# Substitutions in a minibinder against a DUF1707 domain-containing protein

The target is a DUF1707 domain-containing protein from Actinomycetes.

Target sequence: MDAERGRIRAGDADRESTVRSLQRGLAQGRLTVQEYDERVRAAYAARTLGELAELTQDLPRDLW

Starting binder sequence: SKDYTVISIEYDEGNIVVKSKSLEDLLSKLDAILKSGPKRLIIQIINEKDGNVYIYVFKGSRYESFKGKNLSMEEVIKKLKELIEKLR

Co-folded model of the target and the binder:
């Protein structure tokens, strides 16, 4: 993630998008339920886009 | 490996979008989620083979969750309604 963009504060839609990515990781067997739970908690504690991106950096992105 | 049952509902200003694989079809469409509705909810229920059940309700900048074991469908519904009320 671009460092400048990573400092932007996360909004509600950003957290929801992060949760959807985590849900796909869980459904694809890439996360255990425990890991999923921990990352959901972290997503709702995150304050910036950079912090959210860290939670999904090891998961594939949609097509792009 | 574990079987997961994941059910997501998005409810936005009176529109209900249900992607249920069931759970009884979610459940009566959850009383028209819940009759008045929060602008947008995402509901997820995970039922593992070992009997662990996880329920999440996400709304905007908040979420509520519950973990239980060997829950009946009636217990899941009751707990789900409780979580949704906490987010009103």
């Amino acid at each position: 993630m671009d460092a400048e963009r990573g400092r932007i504060r996360a909004g509600d839609a950003d957290r929801e998008s992060t949760v959807r990515s985590l849900q796909r990781g869980l459904a694809q067997g890439r996360l255990t339920v425990q890991e999923y739970d921990e990352r959901v908690r972290a997503a709702y504690a995150a304050r910036t886009l950079g912090e959210l991106a860290e939670l999904t950096q090891d998961l594939p992105r949609d097509l792009w | 490996s574990k079987d997961y049952t994941v059910i997501s509902i998005e409810y936005d200003e009176g529109n209900i979008v249900v992607k249920s694989k069931s759970l009884e079809d979610l459940l009566s469409k959850l009383d028209a989620i819940l009759k008045s509705g929060p602008k947008r909810l995402i509901i997820q229920i995970i039922n593992e083979k070992d009997g662990n059940v996880y329920i999440y309700v996400f709304k905007g900048s908040r979420y509520e969750s519950f973990k239980g074991k060997n829950l009946s469908m009636e217990e899941v519904i009751k707990k789900l309604k409780e979580l949704i009320e906490k987010l009103r």

All structures and binding outcomes here are computational estimates, and none has been measured.

## The sheet against the target's helices

Binder Tyr54, on strand 4, rests against target Val33. What does Y54W do?

It is predicted to improve binding, and this variant becomes the baseline, the design against which further changes are judged. Trp54 keeps the Val33 contact and also reaches target Asp37, so the larger ring probably helps by covering more of the helix.

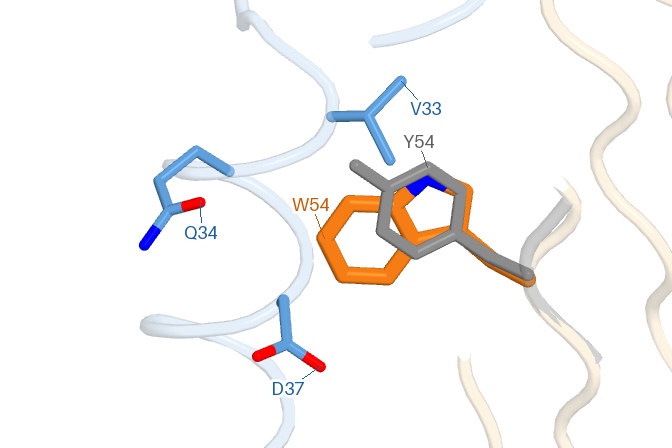
Y54W beside target Val33, Gln34 and Asp37, with the old side chain gray, the new one orange and target residues blue. Throughout, dashed lines are the polar contacts of just the one model drawn; a bond that most other predictions lack is treated as absent in the text.

On strand 3, binder Arg40 forms a salt bridge with target Glu16 but lies near the like charge of target Arg20. How does R40K fare?

The substitution is predicted to be neutral and is not kept. Lys40 preserves the salt bridge, while both the packing against Glu16 and the close approach to Arg20 disappear. Either positive side chain seems adequate.

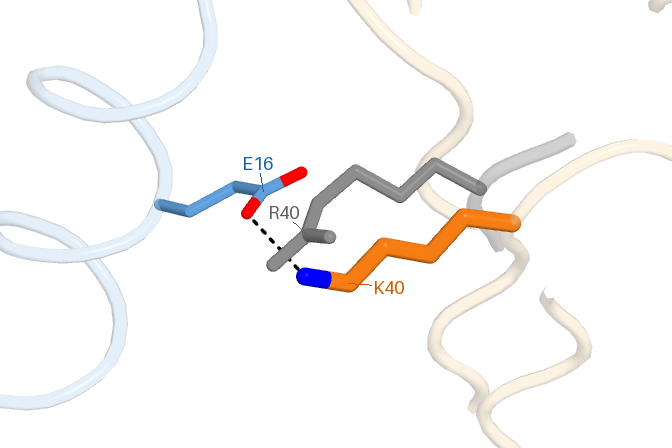
R40K next to target Glu16.

Binder Phe58, on strand 4, nestles against target Val19, Val40 and Tyr44. What follows from F58Q?

Computed binding goes down, so Phe58 stays. Gln58 touches only Tyr44, and binder Tyr63 also loses contact with target Val40. A polar amide is probably a poor replacement for a ring that covers two valines.

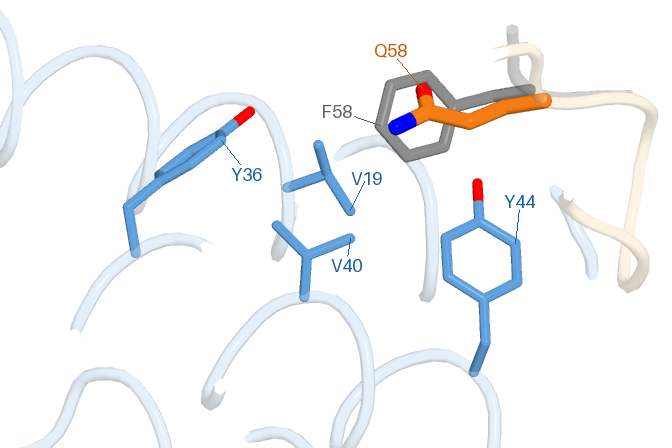
F58Q among target Val19, Tyr36, Val40 and Tyr44.

What if the same binder ring gains a hydroxyl, through F58Y?

This is predicted to be tolerated, with no clear gain, and the baseline stands. Tyr58 retains all three packing partners and adds a hydrogen bond to target Tyr36. That bond may only repay the cost of taking the hydroxyl out of water.

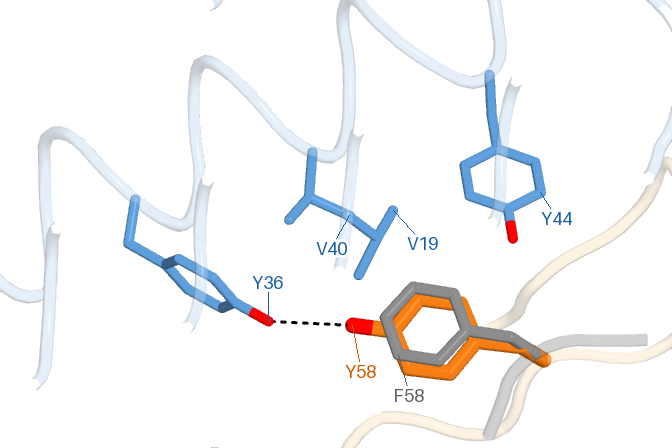
F58Y with target Val19, Tyr36, Val40 and Tyr44.

Binder Lys19 sits in a loop and makes no lasting contact with the target. What is the effect of K19L?

Computed binding hardly moves, and lysine is retained. Leu19 does not engage the target either, which likely explains why removing the charge matters so little.

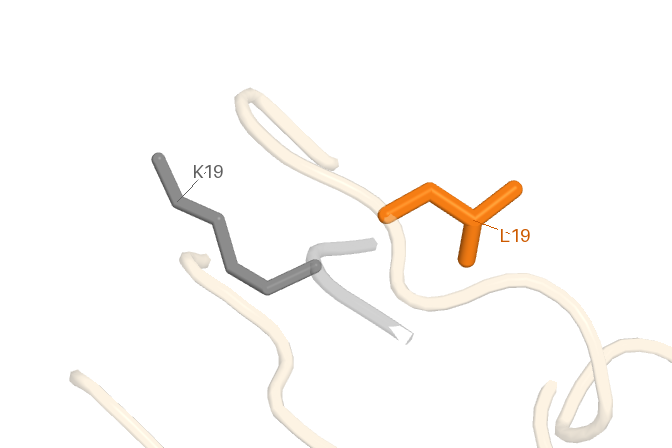
K19L, with the old binder laid onto the new pose and no target residue near enough to draw.

## Around target Tyr36 and Tyr44

Binder Gln44, on strand 3, leans on target Tyr36 and hydrogen-bonds to it. What happens when Q44N shortens the side chain by one carbon?

The predicted effect is positive, and Asn44 joins Trp54 in the baseline. It keeps the hydrogen bond and lies against target Gln23. On strand 1, binder Tyr4 gains a hydrogen bond to the backbone of target Leu31 and a contact with target Val33, while binder Val6 meets target Leu26. The shorter amide may let the sheet settle more snugly.

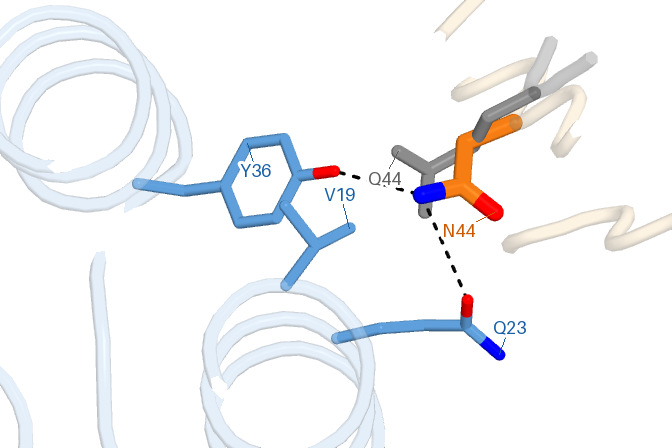
Q44N near target Val19, Gln23 and Tyr36.

F58K puts a positive charge where binder Phe58 meets target Val19, Val40 and Tyr44. How does this variant compare with the baseline?

It is predicted to impair binding severely and is discarded. No reliable arrangement of the complex emerges, so the lysine's contacts are unknown. Losing the ring and bringing a charge onto a nonpolar patch are both plausible causes.

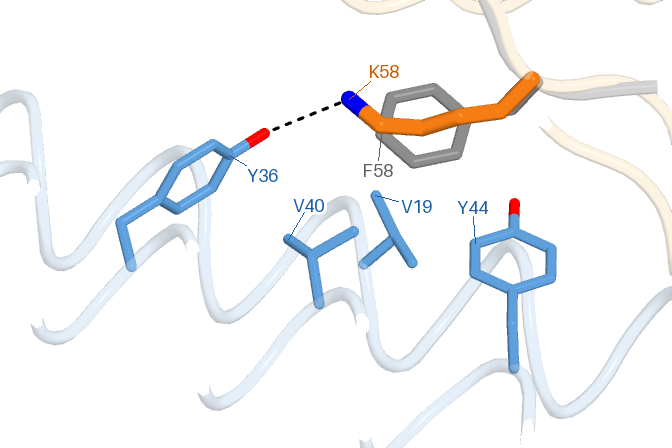
F58K shown with target Val19, Tyr36, Val40 and Tyr44.

Binder Arg62, on strand 5, only grazes target Tyr44. What does an aromatic ring do here, in R62Y?

The change is predicted to be neutral and is not adopted. Tyr62 makes the same glancing contact, suggesting that this position is poorly placed to contribute with either side chain.

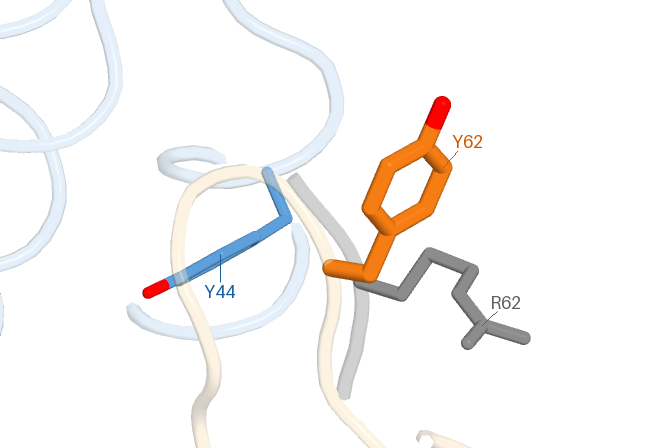
R62Y beside target Tyr44.

Binder Ile46, on strand 3, fits among target Leu26, Val33 and Tyr36. How does its isomer perform in I46L?

The predicted effect is negative, so isoleucine remains. Leu46 still meets Leu26 and Tyr36 but misses Val33, and binder Tyr56 loses its packing against target Asp37. With size and hydrophobicity nearly unchanged, the position of the side chain's branch probably makes the difference.

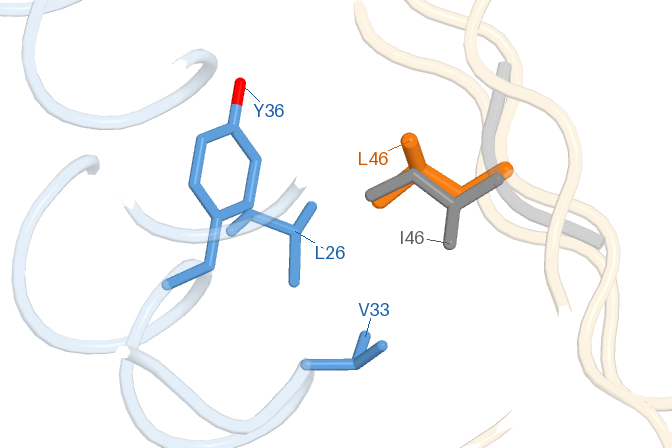
I46L among target Leu26, Val33 and Tyr36.

F58D replaces the binder ring lying against target Val19, Val40 and Tyr44 with a short acid. What is the result?

Computed binding goes down sharply, and the variant is dropped. The binder cannot be placed on the target with confidence. Since lysine fares similarly, the trouble is probably the loss of a large nonpolar surface, whatever the sign of the charge replacing it.

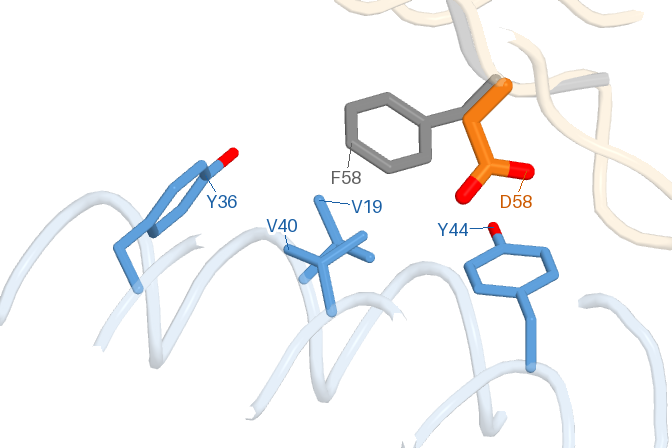
F58D laid onto the earlier design's pose, with target Val19, Tyr36, Val40 and Tyr44.

## Strand 1 and the middle of the sheet

Binder Tyr4, on strand 1, touches target Leu26 and Val33 and hydrogen-bonds to the target backbone at Leu26 and Leu31. What comes of Y4T?

It is predicted to be tolerated, though the baseline keeps tyrosine. Thr4 merely brushes Val33, and binder Lys2 loses its contacts with target Ala27. The contacts do not explain why so much can go at so little cost.

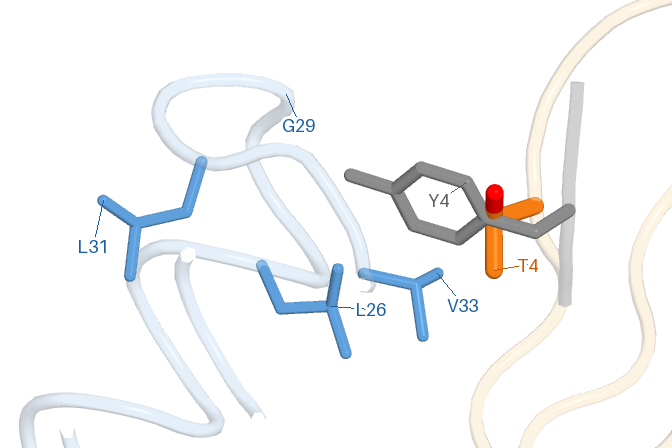
Y4T near target Leu26, Gly29, Leu31 and Val33.

What happens when F58S leaves a small, uncharged binder side chain facing target Val19, Val40 and Tyr44?

The substitution is predicted to be highly damaging and is rejected. Ser58 touches Tyr44 and hydrogen-bonds to it, but reaches neither valine. New hydrogen bonds from the backbone of binder Gly60 to target Glu16, and from binder Tyr63 to target Arg41, apparently cannot replace the hydrophobic packing.

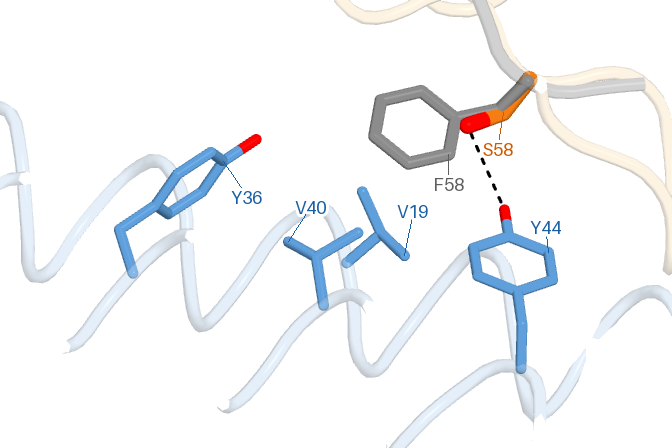
F58S facing target Val19, Tyr36, Val40 and Tyr44.

Binder Asn44 contacts target Gln23 and hydrogen-bonds to target Tyr36. Where does N44T take the design?

Computed binding goes down, and Asn44 stays. Thr44 hydrogen-bonds to both residues and rests against Tyr36, so its own contacts offer no clear explanation. Its branched shape may shift the sheet, since binder Lys2 loses packing with target Ala27 and binder Tyr56 with target Asp37, but those losses also occur in neutral variants.

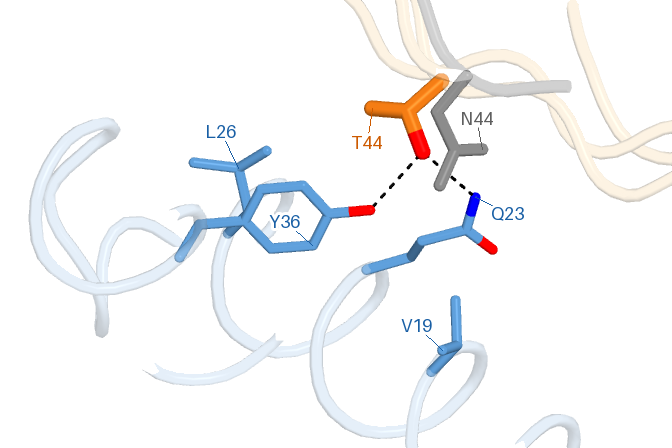
N44T with target Val19, Gln23, Leu26 and Tyr36.

## The helix carrying target Asp37, and the rim

Binder Tyr56, on strand 4, lies across target Tyr36, Asp37 and Val40 and hydrogen-bonds to Asp37. How does the larger ring of Y56W fare?

It is predicted to be deleterious and is not carried forward. Trp56 keeps a hydrogen bond to Asp37 but loses Val40. Binder Ile46 also parts from target Tyr36, and binder Tyr4 from the backbone of target Leu31. The bulkier ring probably disturbs the surrounding fit.

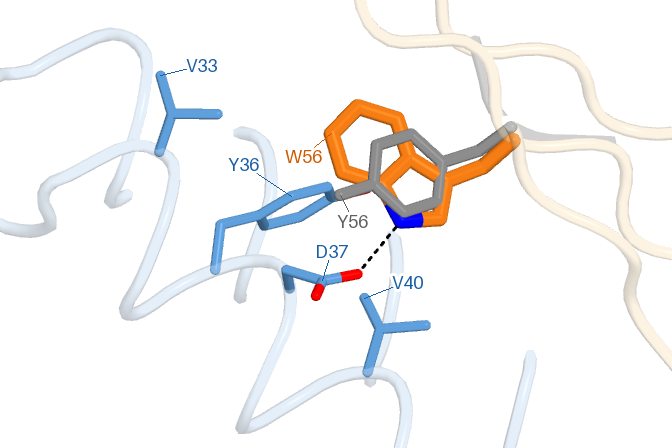
Y56W against target Val33, Tyr36, Asp37 and Val40.

Binder Glu48, on strand 3, touches target Val33. What does the nonpolar substitution E48I do?

Computed binding is about the same, leaving the baseline as it is. Ile48 makes the same contact, which either side chain's carbon atoms can apparently supply. Binder Lys67 gains a salt bridge with target Asp37 but also nears target Arg41, so attraction and repulsion may cancel.

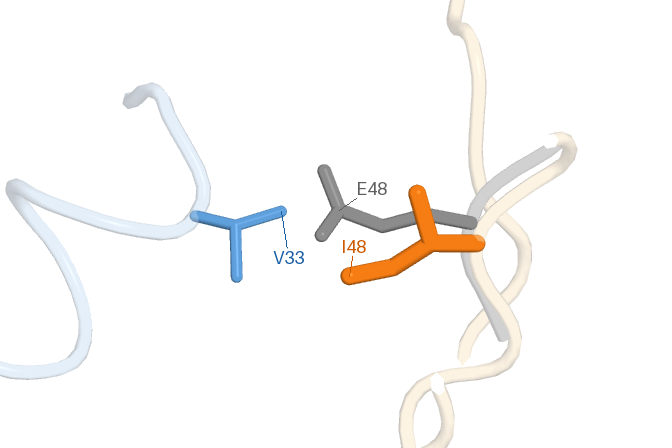
E48I next to target Val33.

Y56F keeps the binder ring that lies on target Tyr36, Asp37 and Val40 but removes its hydroxyl. What is the consequence?

The predicted effect is strongly negative, so Tyr56 is retained. There is no trustworthy bound structure to inspect, but phenylalanine cannot donate the hydrogen bond to Asp37. That bond is probably important, which would fit the milder loss with tryptophan, a ring that can still donate one.

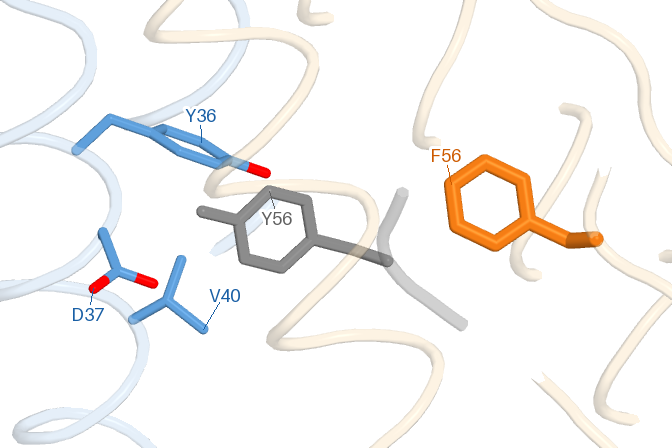
Y56F laid onto the earlier design's pose, with target Tyr36, Asp37 and Val40.

On strand 5, binder Tyr63 spans target Val40, Arg41 and Tyr44. How does Y63V compare?

It is predicted to impair binding and is set aside. Val63 reaches only Tyr44, and binder Tyr4 loses its hydrogen bond to the backbone of target Leu31. Valine seems too short to cover successive turns of the helix.

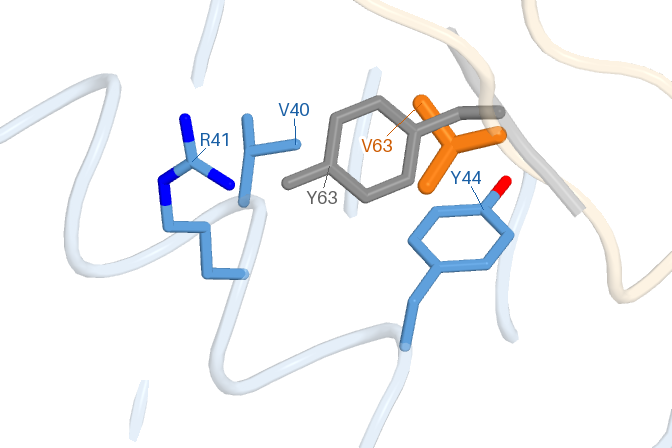
Y63V beside target Val40, Arg41 and Tyr44.

In the current baseline, binder loop residue Lys19 just skims target Gln23. What does K19Y change?

The variant is predicted to be neutral and is not adopted. Tyr19 lightly touches target Gln23 and Arg24. As with leucine, the side chain probably sits too far out to matter.

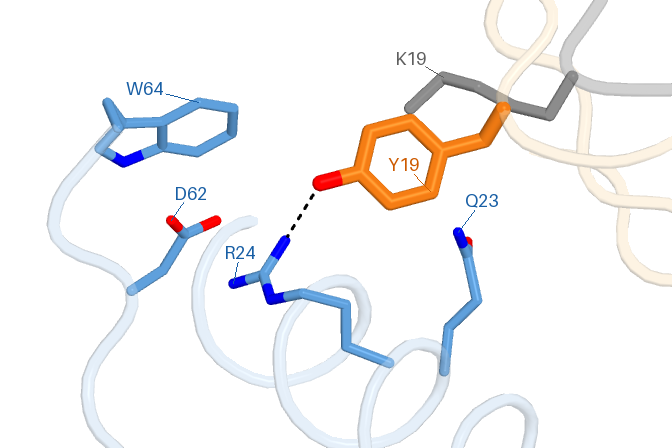
K19Y with target Gln23, Arg24, Asp62 and Trp64.

## The whole interface

The best design carries Y54W and Q44N, and its computed binding is far better than that of the starting binder.

Its sequence: SKDYTVISIEYDEGNIVVKSKSLEDLLSKLDAILKSGPKRLIINIINEKDGNVWIYVFKGSRYESFKGKNLSMEEVIKKLKELIEKLR

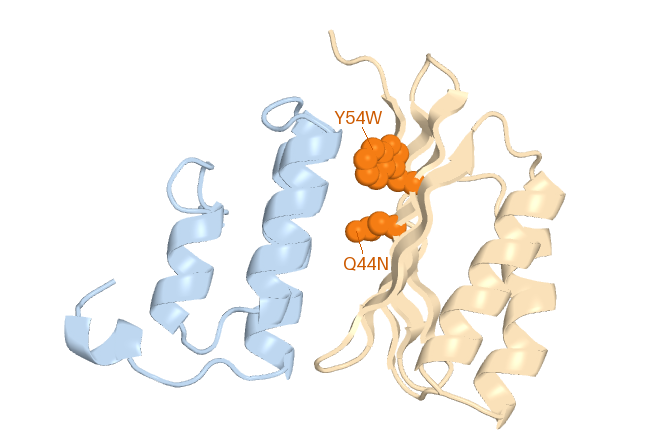
The final complex, with the target pale blue, the binder pale orange and the side chains changed by Q44N and Y54W as orange spheres.

The predictions favor a binder sheet that lays aromatic side chains along the target's helices. Binder position 58 needs phenylalanine or tyrosine over target Val19, Val40 and Tyr44. Binder position 56 favors tyrosine, apparently for both its fit and its hydrogen bond to target Asp37. Beside these, binder Trp54 covers target Val33 and Asp37, and binder Tyr63 covers target Val40, Arg41 and Tyr44.

On strand 3, the predictions favor particular shapes: asparagine at binder position 44, hydrogen-bonded to target Tyr36, and isoleucine at 46, against target Leu26, Val33 and Tyr36. Binder positions 4, 19, 40, 48 and 62 tolerate the substitutions tried, although position 40 is tested only with a positive charge.

The binder changes predicted to cost most are a charged or small polar residue at 58 and removal of the hydroxyl at 56. The predictions also argue against glutamine at 58, tryptophan at 56, threonine at 44, leucine at 46 and valine at 63.